Minibinder variants against a Pedobacter response regulatory domain-containing protein

The starting design is a 64-residue minibinder that lays two helices against a response regulatory domain-containing protein from Pedobacter.

Target sequence: MGKIFVLEDDKDIREVVTMMLESENYTVVSFANVHDFMQRDMKEIPDLFILDVMLPDGSGLDVCGRLKAESSLANAPIIIMSAHASVEEVRNGCGAESFIQKPFDMDFFLGKVRSQIENSA

Starting binder: PPLTPEERAQRKRDGKGLLFIVRFLLRKIREIEESGDTSEAARAKIQTLQDFIDAQMRRPSFLA

Predicted structure:
């Protein structure tokens, strides 16, 4: 099963996301802020990134742009989680493959995750 | 057509996963309420948790 990196600052929402993903046997590595995310093992390439937009020390959209600019990571899909209603604002910011509006139900969330992982070459 | 026993067991397991998530969220709300924290941050957190609970609790379409 795939490995997924999650960047979400709210401890409880991070746990909910982890529970949803682990229910489908994904391996989850999670980060509470941009600083900790940038200190990760850069040689570890996940099958999917899931990034919250609003973080205490930055924006998930900036993180997305940096990931897309890195050649070793350019093929790993990115899902943006946002409380915003507009997908266009997210797309203009970073080129993420998909977007999930918070709050989301478990089935919708897992369907989006599965779609991105299975559709990646 | 009627569900196979395996399909019936899978639906039961799926329902338990959702129930654990809803119970987790309700417990976190209760913890904030019992802490006595009435700040705007605490109220916003409760609302966030409640919004996630509500997202799991779909209404049947004919009732909408």
């Amino acid at each position: 099963m795939g490995k997924i990196f999650v960047l979400e600052d709210d401890k409880d929402i991070r746990e909910v996301v982890t529970m949803m993903l682990e229910s489908e046997n994904y391996t989850v590595v999670s980060f509470a802020n941009v600083h900790d995310f940038m200190q990760r093992d850069m040689k570890e390439i996940p099958d999917l990134f899931i990034l919250d937009v609003m973080l205490p020390d930055g924006s998930g959209l900036d993180v997305c742009g940096r990931l897309k600019a890195e050649s070793s990571l350019a093929n790993a899909p990115i899902i943006i989680m946002s409380a915003h209603a507009s997908v266009e604002e997210v797309r203009n910011g970073c080129g993420a493959e998909s977007f999930i509006q918070k709050p989301f139900d478990m089935d919708f969330f897992l369907g989006k995750v599965r779609s991105q992982i299975e559709n990646s070459a | 057509p009627p569900l196979t026993p395996e399909e019936r067991a899978q639906r039961k397991r799926d329902g338990k996963g959702l129930l654990f998530i809803v119970r987790f969220l309700l417990r976190k709300i209760r913890e904030i309420e019992e802490s006595g924290d009435t700040s705007e941050a605490a109220r916003a957190k409760i609302q966030t948790l409640q919004d996630f609970i509500d997202a799991q609790m779909r209404r049947p379409s004919f009732l909408a």

On the binder's first helix, Ile21, Phe24 and Leu25 gather around target Val16. On the second, Lys45 forms salt bridges with target Asp10 and Asp12, Phe52 rests against target Ile13 and the Lys102–Phe104 loop stretch, and Gln56 hydrogen-bonds to that loop's backbone. All structures and outcomes here are computed, and none has been tested by experiment.

Each trial makes replacements in the baseline, meaning the best binder so far.

Trial 1. Q: How does p.Lys28Arg, in the first helix, compare with the start?

A: It comes out ahead in the prediction and becomes the baseline. Both side chains touch target Asp12 and lie near the like-charged target Lys11, but arginine adds a salt bridge to the aspartate, which probably explains the gain. Binder Leu49 now meets that aspartate too.

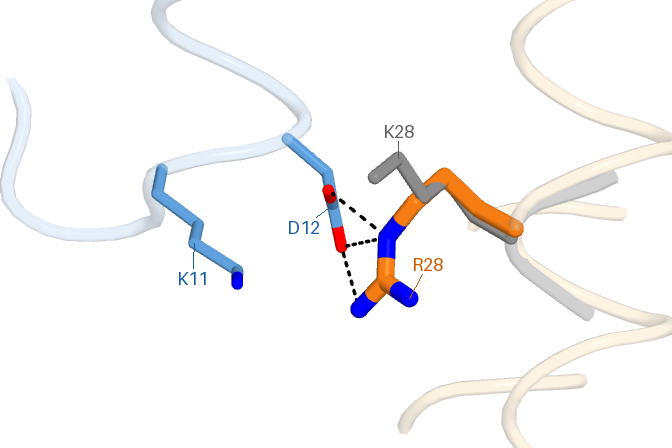
The p.Lys28Arg site is shown with target Lys11 and Asp12 in blue, the old side chain in gray and the new one in orange. These views use one predicted model apiece and draw its polar contacts as dashes; the discussion ignores those that don't recur across predictions.

Trial 2. Q: What follows from p.Phe20Glu/p.Arg59Leu?

A: The modelled interface improves, and both replacements stay. First-helix position 20 only grazes target Met19 either way. In the binder's loop, Leu59 trades arginine's salt bridge with target Asp107 for packing against target Asp105 and Asp107. Binder Leu18 gains target Met106, while binder Ala55 leaves target Pro103. This trial cannot divide the credit between the replacements.

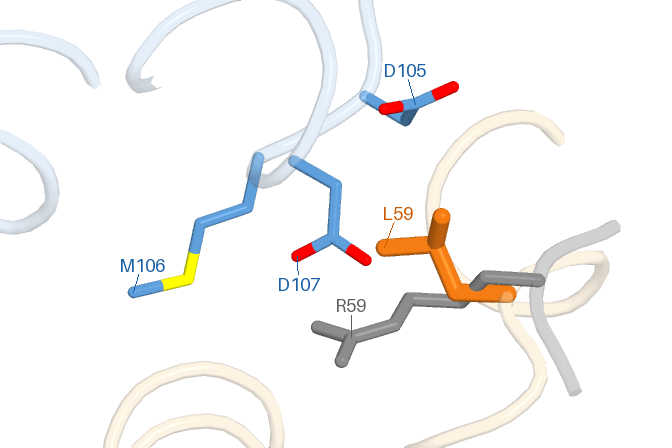
Target Asp105, Met106 and Asp107 appear beside p.Arg59Leu.

Trial 3. Q: What does p.Gln56Lys do in the second helix?

A: The variant is far less likely to bind, by the model, and is dropped. Glutamine hydrogen-bonds to the backbone of target Phe104 and Met106, whereas the lysine variant cannot be placed reliably. An amide can both donate and accept hydrogen bonds, so lysine, only a donor, is probably a poor substitute.

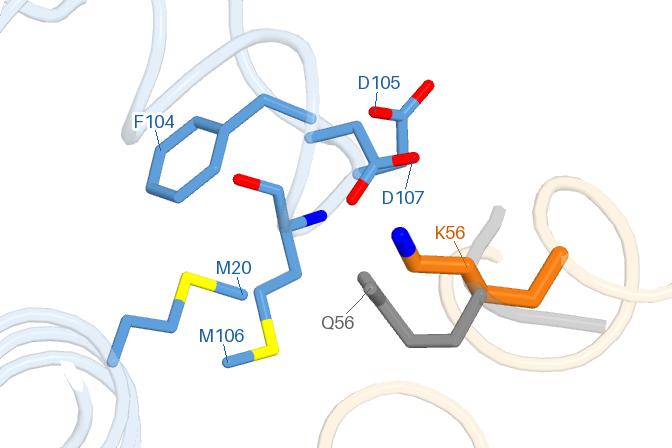
Here p.Gln56Lys is overlaid on the baseline pose, near target Phe104, Asp105 and Met106.

Trial 4. Q: How does p.Gln10Tyr/p.Leu49Arg fare, with one replacement in each helix?

A: It is inferior by the score, so neither is kept. Tyr10 loses glutamine's hydrogen bond to target Glu24. Arg49 adds salt bridges to target Asp10 and Asp12, but binder Lys45 loses its own to the same pair, suggesting competition. Either replacement could be responsible.

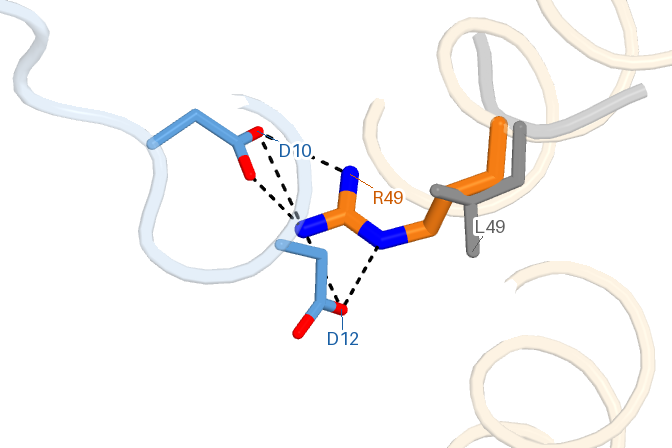
This view shows p.Leu49Arg with target Asp10 and Asp12.

Trial 5. Q: What is the effect of p.Ile21Tyr in the first helix?

A: The modelled interface deteriorates sharply, and isoleucine stays. It contacts target Val16, Met19 and Met20; tyrosine loses Met19, and binder Leu49 parts from target Asp12. A large ring with a polar tip seems ill suited to this hydrophobic patch.

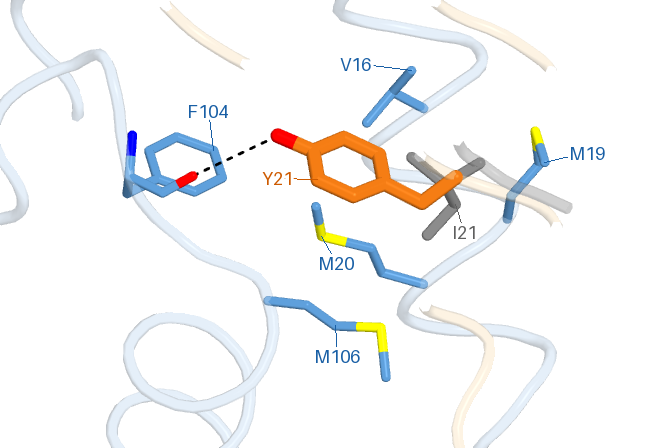
Target residues around p.Ile21Tyr include Val16, Met19 and Met20.

Trial 6. Q: Where does the second-helix replacement p.Ala55Met rank?

A: It comes out about level in the prediction, so alanine remains. Alanine touches target Asp105, and methionine also reaches target Pro103 and Phe104. There appears to be room for a longer side chain, but no clear reward.

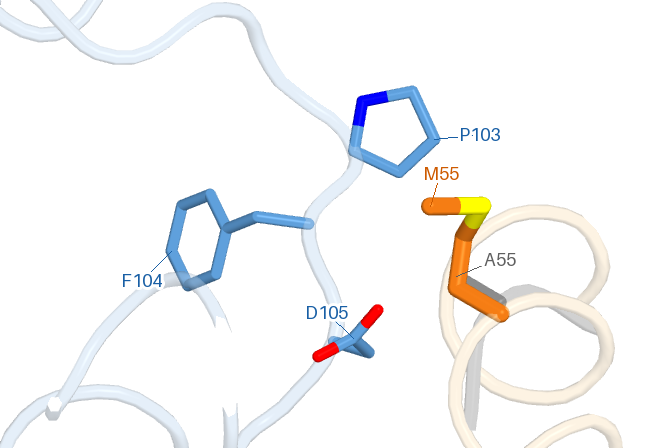
Target Pro103, Phe104 and Asp105 are drawn with p.Ala55Met.

Trial 7. Q: What happens with p.Leu18Val in the first helix?

A: The modelled interface is essentially unchanged, and leucine is retained. Both residues contact target Met106, so the shorter hydrophobic side chain apparently suffices.

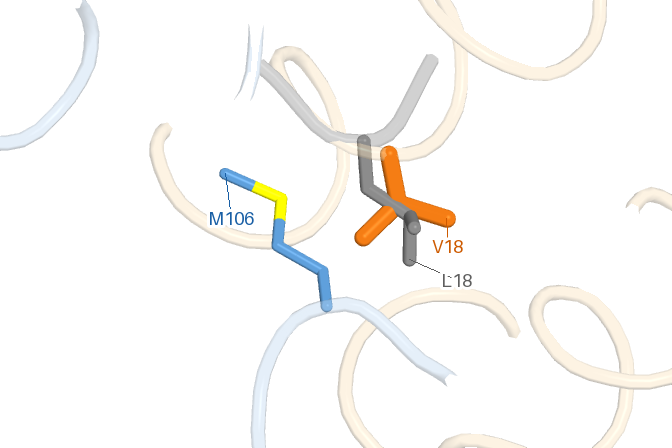
The close-up shows p.Leu18Val beside target Met106.

Trial 8. Q: How does the neighbouring p.Gly17Val perform?

A: This variant is superior by the score and becomes the baseline. Glycine scarcely reaches target Met106, while valine sits against both it and target Ser23, plausibly filling a gap. Binder Asp14 also gains target Met106, although binder Phe24 loses target Met19 and binder Leu49 loses target Asp12.

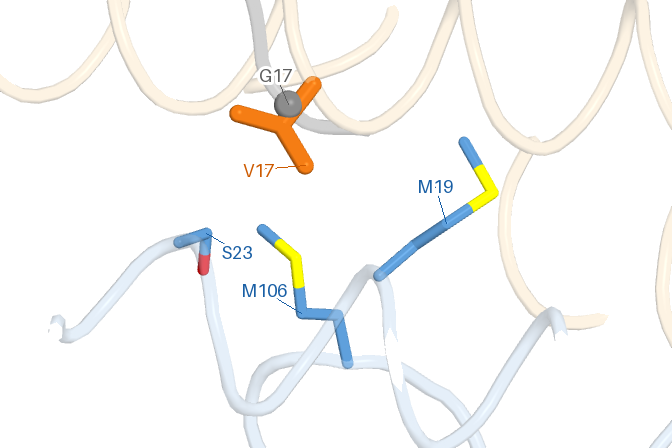
Target Met19, Ser23 and Met106 accompany p.Gly17Val.

Trial 9. Q: What comes of p.Phe24Asn, further along the first helix?

A: It falls behind in the prediction and is set aside. Phenylalanine lies across target Asp12, Glu15 and Val16, whereas asparagine offers a hydrogen bond to target Glu15. That bond seems not to repay the lost packing, even with new contacts from binder Glu20 and Leu49.

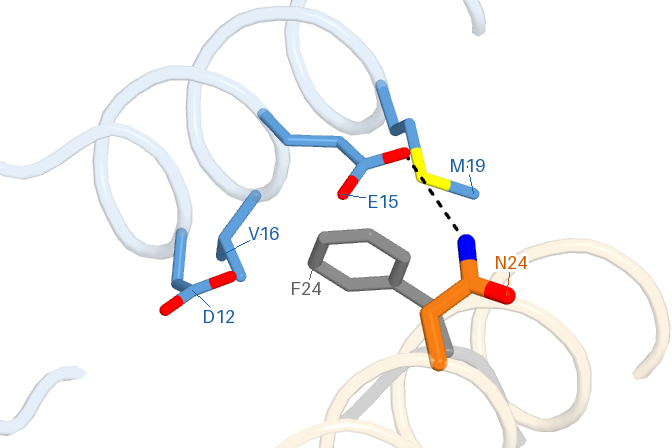
Here p.Phe24Asn faces target Asp12, Glu15, Val16 and Met19.

Trial 10. Q: How does p.Ala55Ser compare with the baseline?

A: By the model, it is less likely to bind, so alanine stays. Both residues touch target Asp105, leaving the result unexplained by contacts. Since methionine is tolerated, serine's polarity or weaker helix preference may be the cost.

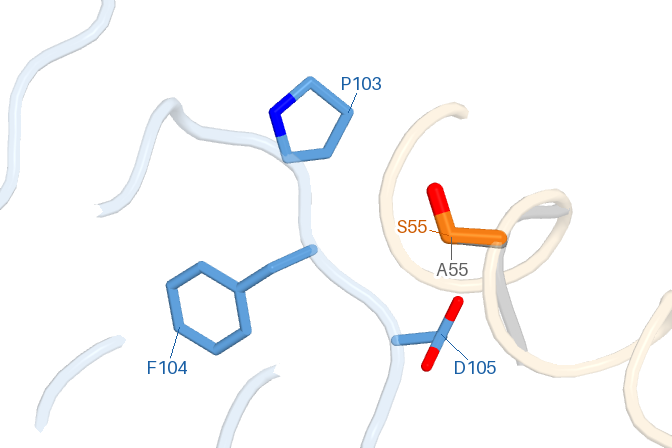
The view places p.Ala55Ser beside target Pro103, Phe104 and Asp105.

Trial 11. Q: What does p.Phe24Trp do?

A: It comes out far behind in the prediction and is discarded. Tryptophan touches target Asp12, Glu15 and Val16 just as phenylalanine does, and binder Leu49 regains target Asp12, so the contacts do not explain the drop. Together with the asparagine result, this suggests a site particular about size and shape.

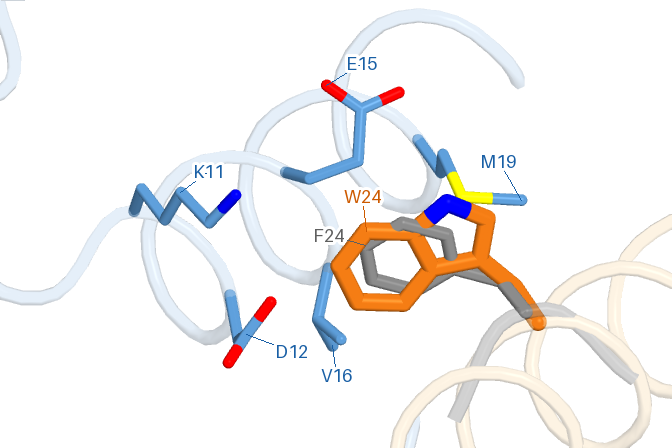
Target residues near p.Phe24Trp include Asp12, Glu15 and Val16.

Trial 12. Q: What is the result of p.Leu59Lys in the binder's loop?

A: The modelled interface deteriorates, and leucine is kept. In this baseline it rests on target Asp105, Met106 and Asp107; lysine keeps only the last, adding a salt bridge. Binder Ala55 shifts from target Asp105 to Pro103. Nonpolar packing seems more useful here than charge pairing, consistent with trial 2.

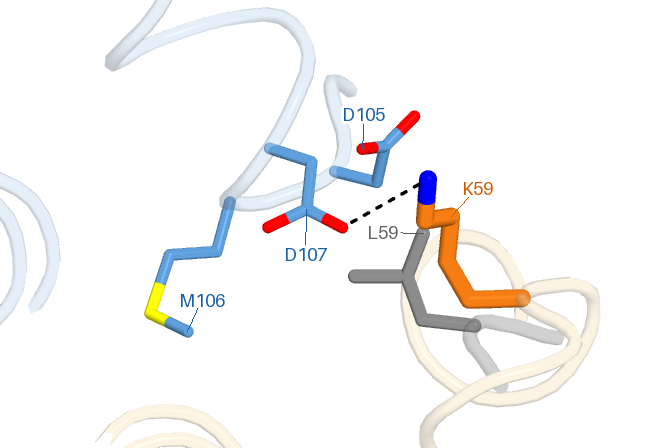
Target Asp105, Met106 and Asp107 are shown with p.Leu59Lys.

Trial 13. Q: How does p.Phe52Glu fare in the second helix?

A: It is greatly inferior by the score and goes no further. Phenylalanine nestles against target Ile13, Lys102, Pro103 and Phe104; with glutamate, no dependable binding arrangement emerges. Losing the ring and bringing a charge onto a largely nonpolar surface probably both hurt.

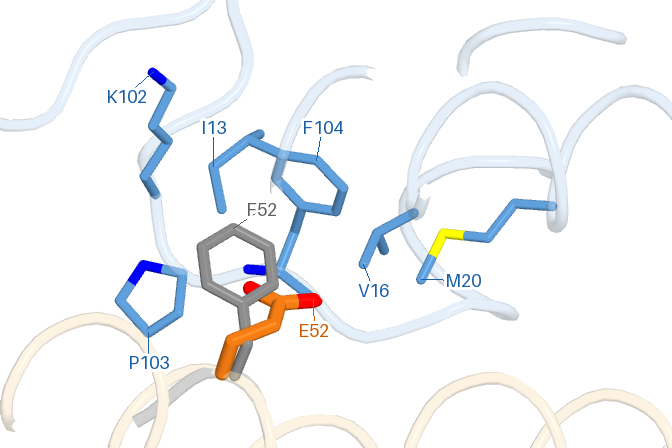
Superimposed on the baseline pose, p.Phe52Glu appears near target Ile13, Lys102, Pro103 and Phe104.

Trial 14. Q: Where does the first-helix replacement p.Leu25Val land?

A: The prediction puts it behind, so the baseline stands. Leucine presses against target Val16, which the shorter valine only brushes. Binder Phe52 shifts from target Ile13 to Val16 and Met20, and binder Asp14 and Val17 lose target Met106. Leucine's reach may help seat both helices.

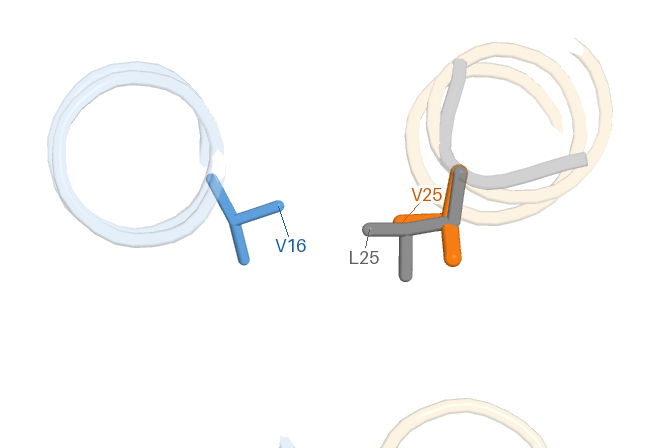
Target Val16 is drawn next to p.Leu25Val.

Trial 15. Q: What follows from p.Leu19Arg, also in the first helix?

A: The variant is more likely to bind, by the model, and becomes the baseline. Neither residue makes a lasting contact with the target, so contacts offer no explanation. Arginine might better suit an exposed position, or complement the acidic target from a distance.

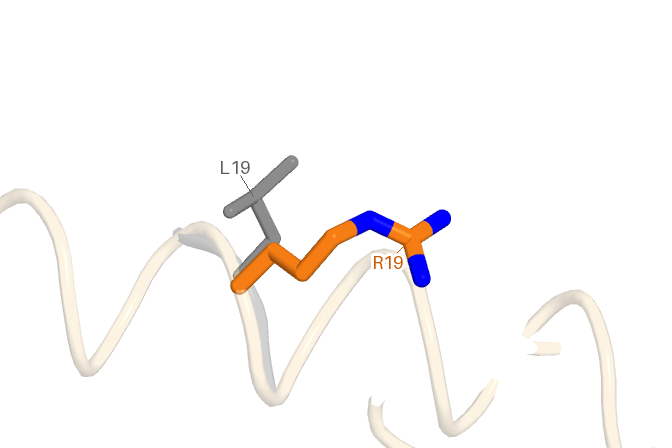
The p.Leu19Arg site is shown, with no target residue near enough to draw.

Trial 16. Q: What is the effect of p.Val17Ser?

A: Serine is inferior by the score, and valine stays. Contact with target Met106 survives but that with target Ser23 goes, while binder Phe24 regains target Met19. Like glycine, serine probably lacks the nonpolar bulk to fill this space.

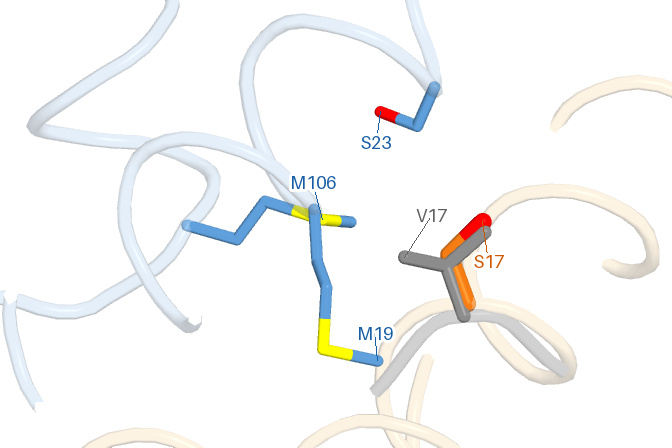
Here p.Val17Ser appears with target Met19, Ser23 and Met106.

Trial 17. Q: How does p.Leu59Val perform?

A: It is about as likely to bind, by the model, and is not adopted. Leucine now touches target Asp105 and Asp107, and valine keeps only the former. Given the lysine result, a nonpolar contact at target Asp105 may be what matters.

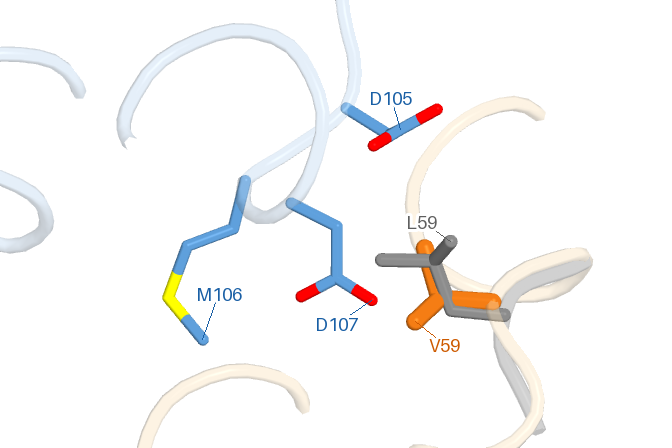
The close-up shows p.Leu59Val with target Asp105, Met106 and Asp107.

The best design overall is the trial 15 baseline, carrying p.Gly17Val/p.Leu19Arg/p.Phe20Glu/p.Lys28Arg/p.Arg59Leu. It comes out far ahead of the start in the prediction, with a confidently modelled interface.

Final binder: PPLTPEERAQRKRDGKVLREIVRFLLRRIREIEESGDTSEAARAKIQTLQDFIDAQMRLPSFLA

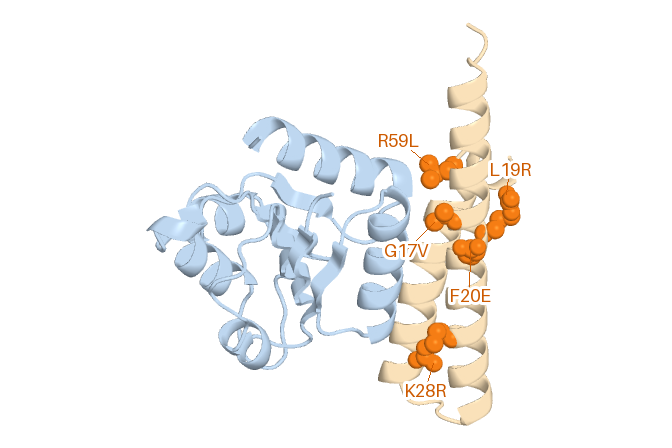
The final complex shows the target in pale blue and the binder in pale orange, with side chains that differ from the start as orange spheres.

Against this target, the predictions favor a closely fitted hydrophobic centre: binder Ile21, Phe24 and Leu25 around target Val16, and binder Phe52 between target Ile13 and the Lys102–Phe104 stretch. Around it, they favor glutamine at binder position 56 for backbone hydrogen bonds, and binder Arg28 and Lys45 for the acidic patch at target Asp10 and Asp12. Nonpolar side chains suit the binder's edges: valine at 17, leucine or valine at 18 and 59, and alanine or methionine at 55. Arginine is preferred to leucine at 19, though it makes no steady contact.

The predictions most strongly disfavor binder Tyr21, Trp24, Glu52 and Lys56. They also count against serine at 17 or 55, asparagine at 24, valine at 25 and lysine at 59. At positions 24 and 59, they favor keeping nonpolar packing over exchanging it for a hydrogen bond or salt bridge.